# Case study: a minibinder for the ATP synthase epsilon chain

The target is the epsilon chain of ATP synthase from Eubacteriales, possibly a single domain of it.

Target sequence: MAELFTLRVVTPERVFCDEPVKMAELVTTEGQIGIYAGHVPTAAVVSPGILKIHWQDKVREASLMAGFIQILPETVTILAEAAEWPEEIKKQSSSAGGGYSR

The site is a group of largely nonpolar strands and the loops around them, several of which carry glutamates. The binder is a helical protein of 92 residues.

Starting binder sequence: NKKEKLKEKYKKMIRAFYQFFFEMLKDIFDDDELEEAYAEFEEILDKKVDKLLNQGKLGERLSLSQAFRIFIEAIKENKSFKEKLKKSRKKQ

Predicted starting complex, target first:
Amino acid sequence: MAELFTLRVVTPERVFCDEPVKMAELVTTEGQIGIYAGHVPTAAVVSPGILKIHWQDKVREASLMAGFIQILPETVTILAEAAEWPEEIKKQSSSAGGGYSR
Amino acid sequence: NKKEKLKEKYKKMIRAFYQFFFEMLKDIFDDDELEEAYAEFEEILDKKVDKLLNQGKLGERLSLSQAFRIFIEAIKENKSFKEKLKKSRKKQ
Repeated sequence: MAELFTLRVVTPERVFCDEPVKMAELVTTEGQIGIYAGHVPTAAVVSPGILKIHWQDKVREASLMAGFIQILPETVTILAEAAEWPEEIKKQSSSAGGGYSR
Repeated sequence: NKKEKLKEKYKKMIRAFYQFFFEMLKDIFDDDELEEAYAEFEEILDKKVDKLLNQGKLGERLSLSQAFRIFIEAIKENKSFKEKLKKSRKKQ
């Protein structure tokens, strides 16, 4: 059974994620990092990129804009300008992005 | 004084992001470090909002995304905060 930590991703518009997860990967100004439970306390500046989230049974990717991350042993909090799931982007793209037909 | 009221309204919105950010940092930085960074943030925030209003770059409505962007820019310019991030990494 993998150790979990709470991943909380907050944007000005909403709480994007607030769930126990196994691992998270994201891009910081110092490079891409991976976070597991028990990580030493630290903070970093988030660069725009992909947030990859590993739950116990599934893995999903989200787009994540610039922000800050606080890493604690049992809780990781991201404050970001925006975060979106692929289906949210696809829905927006579909309504505007049926490009070859229009 | 309409301009002054609008300036304080925008600063209040942007300052709310710092309040949440401050709570995040309390487990990493001590009170003196946070107080110093906040004082510098307030100075930078005041100047950035004033400049943008004088240039006509802020409209009557400030979106949450615009407010967050200004907040991020103010934090990136904050020398006290950048120094404390370096110390945090070394404290590990």

All structures and binding outcomes here are computed, and none is confirmed by measurement. The starting design cannot be placed on the target with confidence. Each round alters the running best and is compared with it.

1. For the Ile72→His, Ser88→Ile variant, predicted affinity for the target rises relative to the starting design. The binder now takes a defined position, with His72 on helix 3 lying against the target's Val45, Ala66, Gly67 and Phe68. Its flat ring plausibly suits the shallow surface left by alanine and glycine. Binder Ile88, on helix 4, only grazes the target's Pro41 and Thr42, but neither change is tested separately. Both are carried forward.

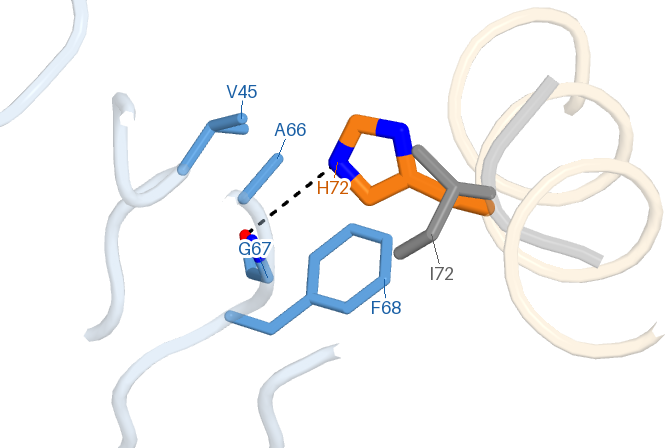
Ile72→His beside target Val45, Ala66, Gly67 and Phe68, with the old side chain gray, the new one orange and target residues blue. Dashes in these pictures mark polar contacts in a single prediction; some don't hold up in repeat predictions, and the text doesn't count them.

2. By prediction, the Arg69→Tyr, Arg89→Glu variant binds far less tightly than the running best. Binder Arg69, on helix 3, forms a salt bridge with target Glu81, while Arg89, on helix 4, pairs with target Glu30 and hydrogen-bonds to the backbone of target Ala43. The variant removes both positive charges and puts an acid where it would face another acid, which may explain why it finds no reliable placement. Both arginines stay.

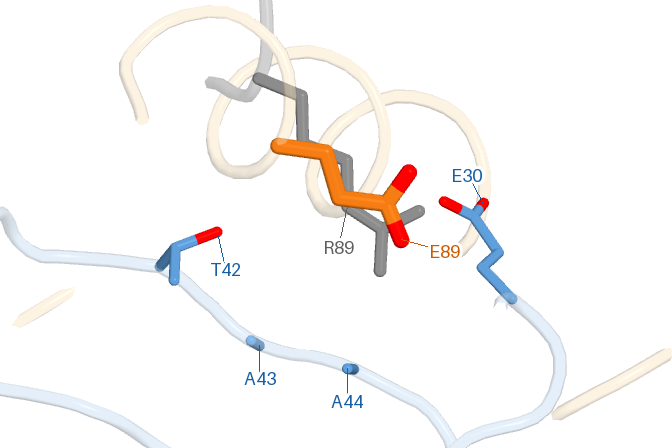
Arg89→Glu laid onto the earlier pose, with target Glu30, Thr42, Ala43 and Ala44.

3. Variant Leu25→His, Leu64→Val, modelled against the target: a large loss in affinity. Binder Leu25, on helix 1, merely brushes target Gln70, whereas Leu64, on helix 3, rests on target Pro12. The variant has no dependable binding mode. Valine may be too short to reach the proline ring, or histidine may disturb the binder's own packing. Neither change is kept.

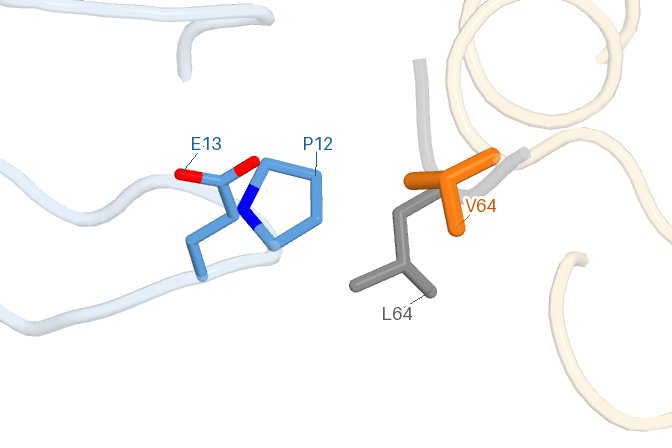
Leu64→Val laid onto the earlier pose, with target Pro12 and Glu13.

4. For the Asp27→Trp, His72→Leu variant, computed affinity falls relative to the running best. Binder Asp27 lies in a loop against target Leu72, and binder His72 covers the patch around target Gly67. With both replaced, the binder's position becomes uncertain. Leucine, like the original isoleucine, lacks a flat ring and a polar group, although the bulky new tryptophan could also be responsible. The variant is set aside.

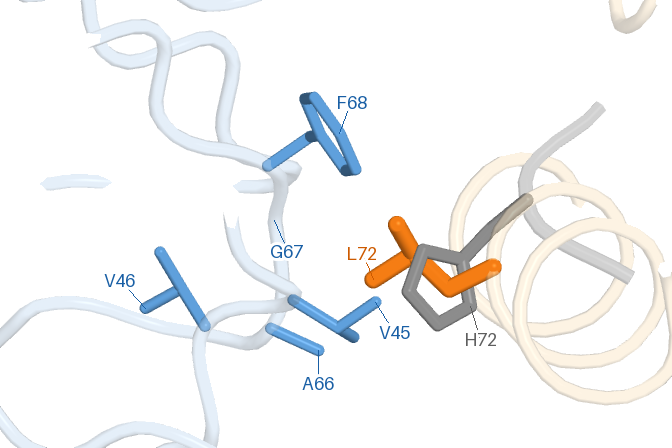
His72→Leu with target Val45, Val46, Ala66, Gly67 and Phe68.

5. The Leu64→Val, Phe71→His variant is expected to bind less tightly than the running best. Both positions supply nonpolar contacts from helix 3, Leu64 to target Pro12 and Phe71 to target Phe68. A shorter side chain and a more polar ring probably cover these surfaces less well, and no clear arrangement of the complex emerges. Valine has now appeared in two losses, but never alone. The running best stands.

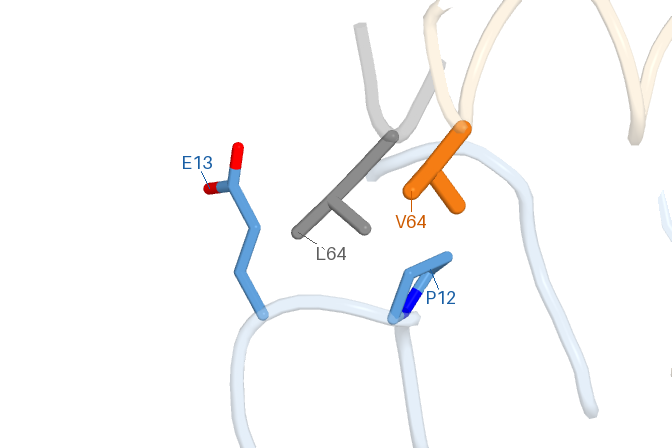
Leu64→Val with target Pro12 and Glu13.

6. Variant His72→Trp, assessed against the target: a predicted loss in affinity. This single change exchanges histidine's seat on target Val45, Ala66, Gly67 and Phe68 for an uncertain placement. Aromatic character alone therefore seems insufficient, and the fused rings of tryptophan may be too broad for the patch. Histidine is retained.

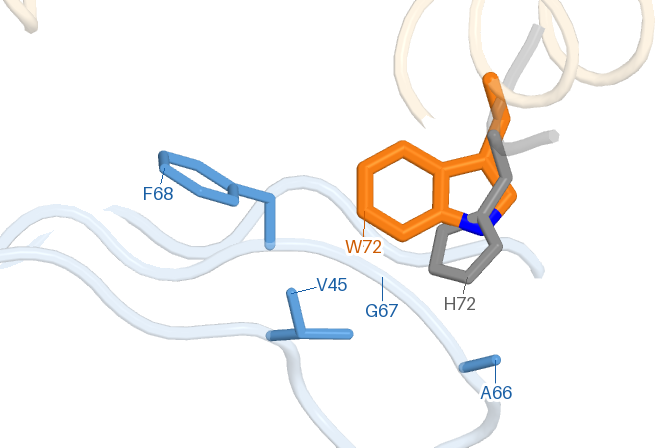
His72→Trp with target Val45, Ala66, Gly67 and Phe68.

7. For the Phe21→Asn, Arg69→Tyr variant, predicted affinity falls sharply. In the running best, Phe21 on helix 1 meets target Phe68, and Arg69 pairs with target Glu81. A small amide is a poor partner for a phenyl ring, and neutral tyrosine cannot form a salt bridge. Either could account for the variant's lack of a settled position, and both are dropped.

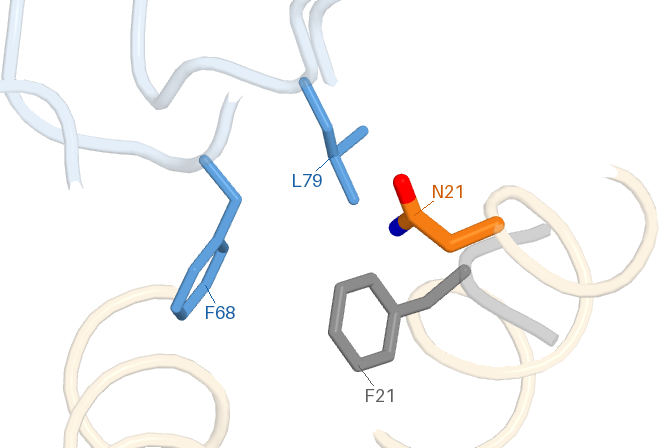
Phe21→Asn laid onto the earlier pose, with target Phe68 and Leu79.

8. As modelled, the Ile28→Leu, Arg69→Phe variant binds less tightly than the running best. Binder Ile28 sits in a loop against target Thr42 and Ala43, and leucine keeps its size while altering its branching. Phenylalanine at position 69 gives up the charge that complements target Glu81. That is the larger chemical difference, but the poorly defined complex cannot be blamed on it alone. Neither change is adopted.

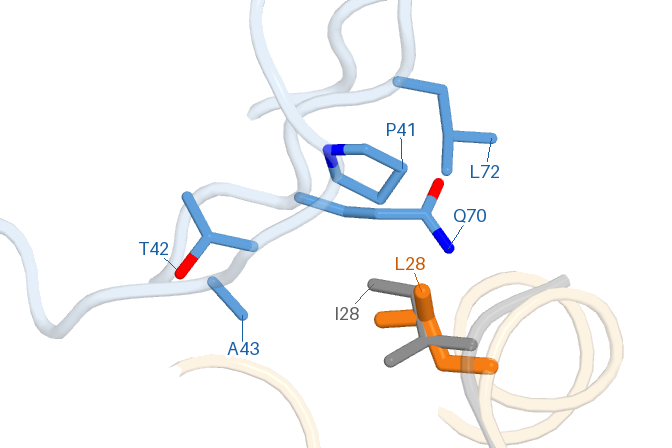
Ile28→Leu with target Pro41, Thr42, Ala43, Gln70 and Leu72.

9. Variant Leu64→Asn, Phe68→Met, modelled against the target: a loss in affinity. The binder's own Phe68, on helix 3, spans target Gly67, Leu79, Ala80 and Glu81, one turn from where binder Leu64 meets target Pro12. Flexible methionine may not reproduce the ring's broad face, and asparagine offers the proline little nonpolar surface. The variant cannot be positioned reliably and is discarded.

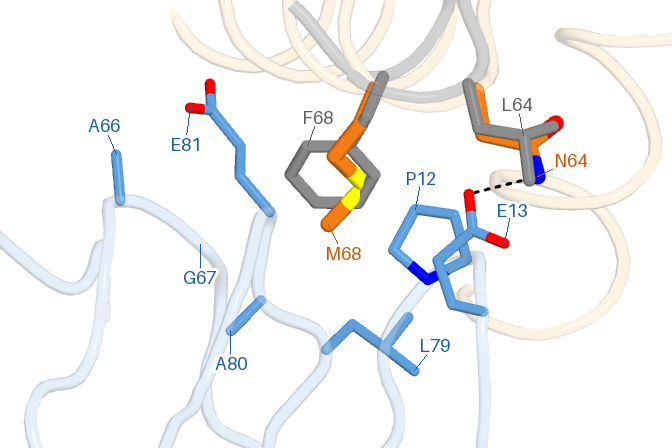
Phe68→Met and Leu64→Asn with target Pro12, Glu13, Ala66, Gly67, Leu79, Ala80 and Glu81.

10. For the Phe21→Gly variant, computed affinity falls steeply. Removing this one side chain takes away a contact with target Phe68 and leaves the binding mode unresolved. Glycine also tends to destabilize helices, so the loss may reflect a weaker helix 1 as well as a gap at the interface. The change is not kept.

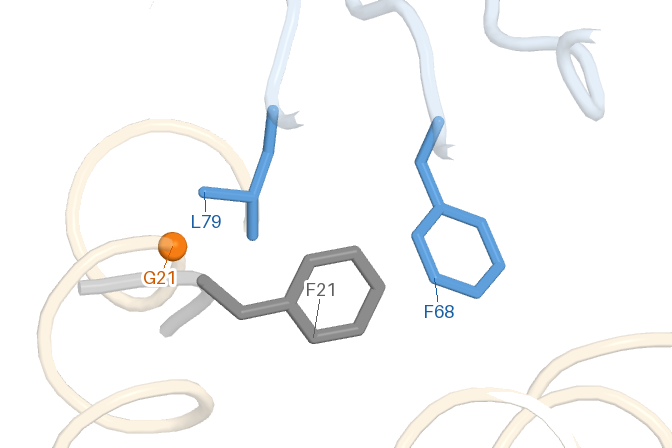
Phe21→Gly laid onto the earlier pose, with target Phe68 and Leu79.

11. Taken alone, the Ser65→Lys variant is predicted to bind about as tightly as the running best. Binder Ser65, on helix 3, touches target Glu81 and hydrogen-bonds to it. Lysine keeps the touch but loses the hydrogen bond and forms no salt bridge, while binder Ile88 settles against target Thr42. Merely bringing a positive charge near the acid appears to gain little, and serine remains.

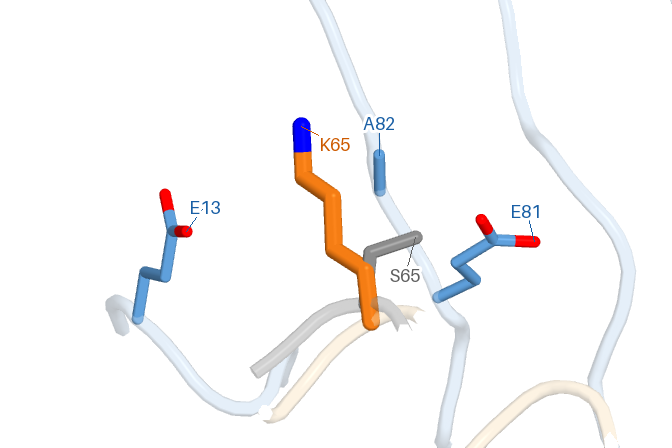
Ser65→Lys with target Glu13, Glu81 and Ala82.

12. Variant Met24→Gln, Phe71→Glu, assessed against the target: a large predicted loss in affinity. Binder Met24, on helix 1, lies against target Gln70 and Thr77, and its backbone hydrogen-bonds to that glutamine. Binder Phe71 meets the ring of target Phe68. Burying an amide and a carboxylate in their places would probably carry a high cost in desolvation, and no convincing complex results. Both changes are rejected.

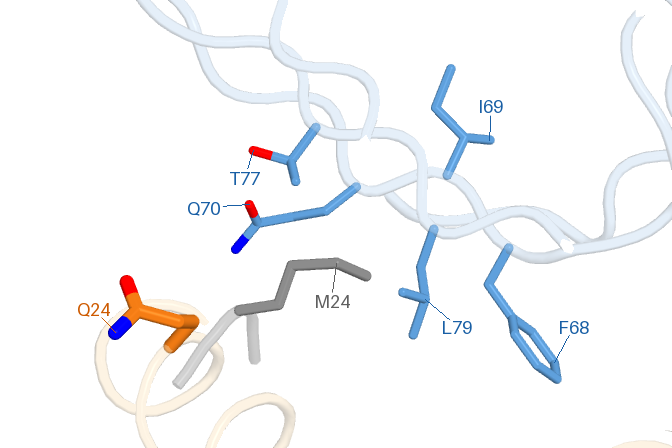
Met24→Gln laid onto the earlier pose, with target Phe68, Ile69, Gln70, Thr77 and Leu79.

13. For the Ser65→Arg, Gln92→Asn variant, predicted affinity rises. Binder Arg65 makes the salt bridge with target Glu81 that lysine does not, perhaps because its broad guanidinium group meets the carboxylate more readily. At the binder's C-terminus, Gln92 contacts target Val40 and hydrogen-bonds to the backbone of target Pro41, whereas the shorter asparagine only skims them. The contacts point toward arginine as the source of the gain, but the round does not isolate it. Both changes enter the running best.

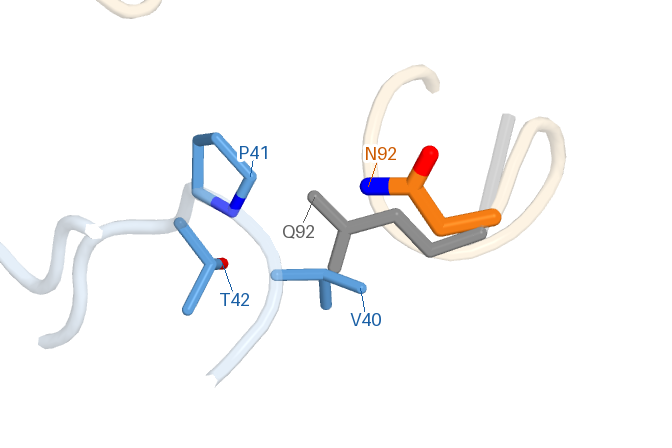
Gln92→Asn with target Val40, Pro41 and Thr42.

14. Taken alone, the His72→Tyr variant is expected to bind far more tightly than the running best. At this stage, binder His72 contacts target Ala66, Gly67 and Phe68. Tyrosine keeps these, reaches target Val45 and hydrogen-bonds to the backbone of target Val46, although binder Met24 loses touch with target Leu79. Set beside isoleucine, leucine, histidine and tryptophan, this suggests that the patch prefers a single flat ring with a polar tip long enough to reach the backbone. Tyrosine is carried forward.

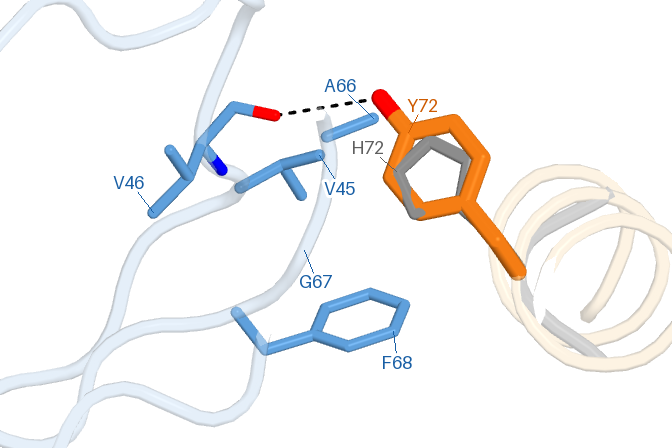
His72→Tyr with target Val45, Val46, Ala66, Gly67 and Phe68.

15. Variant Phe21→Leu, Gly59→Glu, modelled against the target: a gain in affinity. Leucine preserves the contact with target Phe68, while binder Met24 picks up packing against target Ile69 and binder Arg69 against target Glu81. Given the results with asparagine and glycine, position 21 seems to need nonpolar bulk, though not necessarily a ring. Binder position 59, in a loop, has no lasting contact with the target before or after, so contacts cannot explain any part it plays. Both changes are kept.

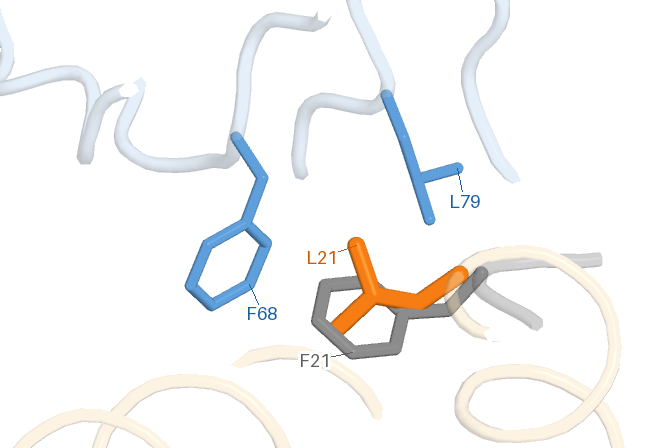
Phe21→Leu with target Phe68 and Leu79.

16. For the Phe17→Gln, Phe20→Ile variant, computed affinity falls. On binder helix 1, Phe17 rests on target Pro12, which glutamine scarcely reaches. Binder Phe20 spans target Val10 and Leu79, of which isoleucine retains only the latter. Other contacts shift both ways: binder Met24, for example, trades target Ile69 for Leu79, and binder Lys76 leaves target Val45. The smaller side chains probably cover this nonpolar area less fully, and both phenylalanines stay.

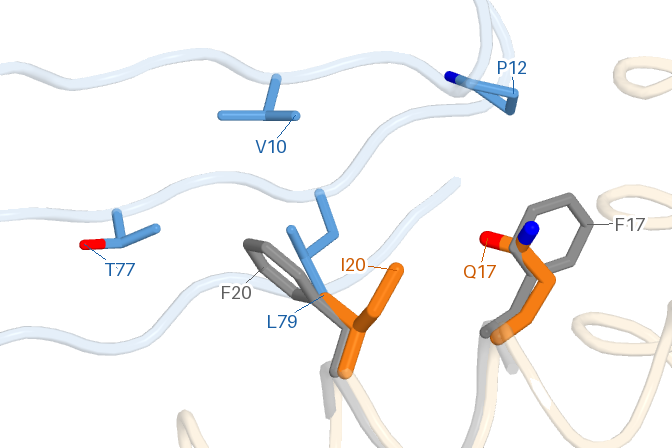
Phe20→Ile and Phe17→Gln with target Val10, Pro12, Thr77 and Leu79.

17. Taken alone, the Phe81→Gly variant is predicted to bind far less tightly than the running best. Neither residue at this helix 4 position makes a persistent contact with the target, yet binder Lys76 loses target Val45 and binder Asn92 loses target Val40. The effect is presumably indirect: phenylalanine may brace the binder's fold, where glycine would leave a cavity and a more flexible helix. The change is dropped.

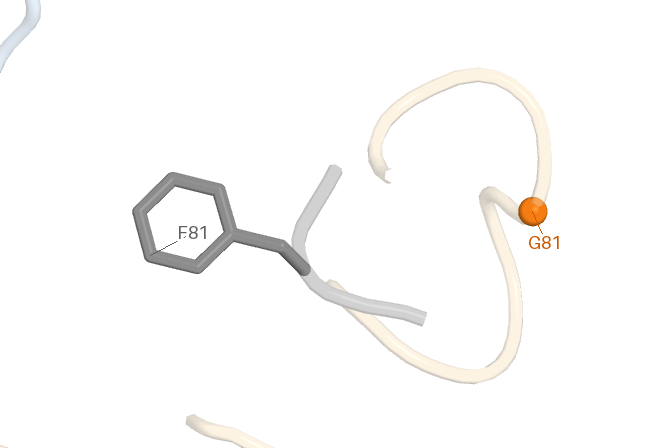
Phe81→Gly, with the old binder laid onto the new pose and no target residue near enough to draw.

The best design overall is the one from round 15, which is predicted to bind far better than the start. It carries Phe21→Leu, Gly59→Glu, Ser65→Arg, Ile72→Tyr, Ser88→Ile and Gln92→Asn, and its interface is modelled with confidence.

Final binder sequence: NKKEKLKEKYKKMIRAFYQFLFEMLKDIFDDDELEEAYAEFEEILDKKVDKLLNQGKLEERLSLRQAFRIFYEAIKENKSFKEKLKKIRKKN

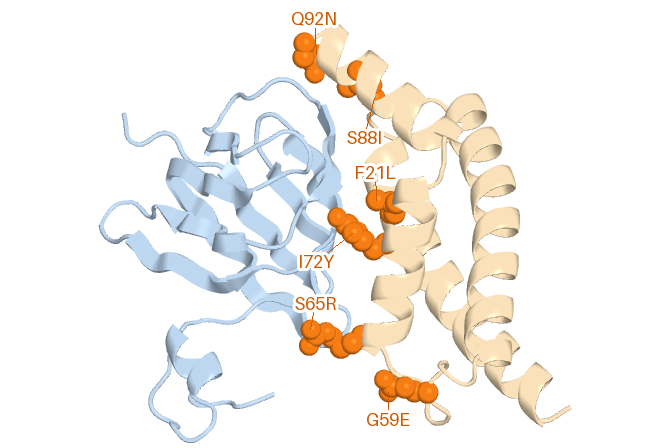
The final complex, with the target pale blue, the binder pale orange and the side chains that differ from the start as orange spheres.

For this target, the predictions favor a broad nonpolar face built from helices 1 and 3. Binder Leu21, Met24, Phe71 and Ile75 gather around target Phe68, while binder Phe17, Phe20, Leu64 and Phe68 together cover target Val10, Pro12 and Leu79. Aliphatic side chains at binder positions 28, 85 and 88 extend this face to target Thr42 and Ala43. The clearest single gain comes from tyrosine at binder position 72, which lays its ring over target Ala66 and Gly67 and hydrogen-bonds to the backbone of target Val46.

At the acidic loops, the predictions favor arginine, with binder positions 65 and 69 facing target Glu81 and position 89 facing target Glu30, although this evidence comes from paired changes. Paired changes likewise argue against making the nonpolar face polar. Single changes argue against tryptophan at binder position 72 and glycine at 21 or 81. That last position is best left bulky and nonpolar, even though it has no steady contact with the target.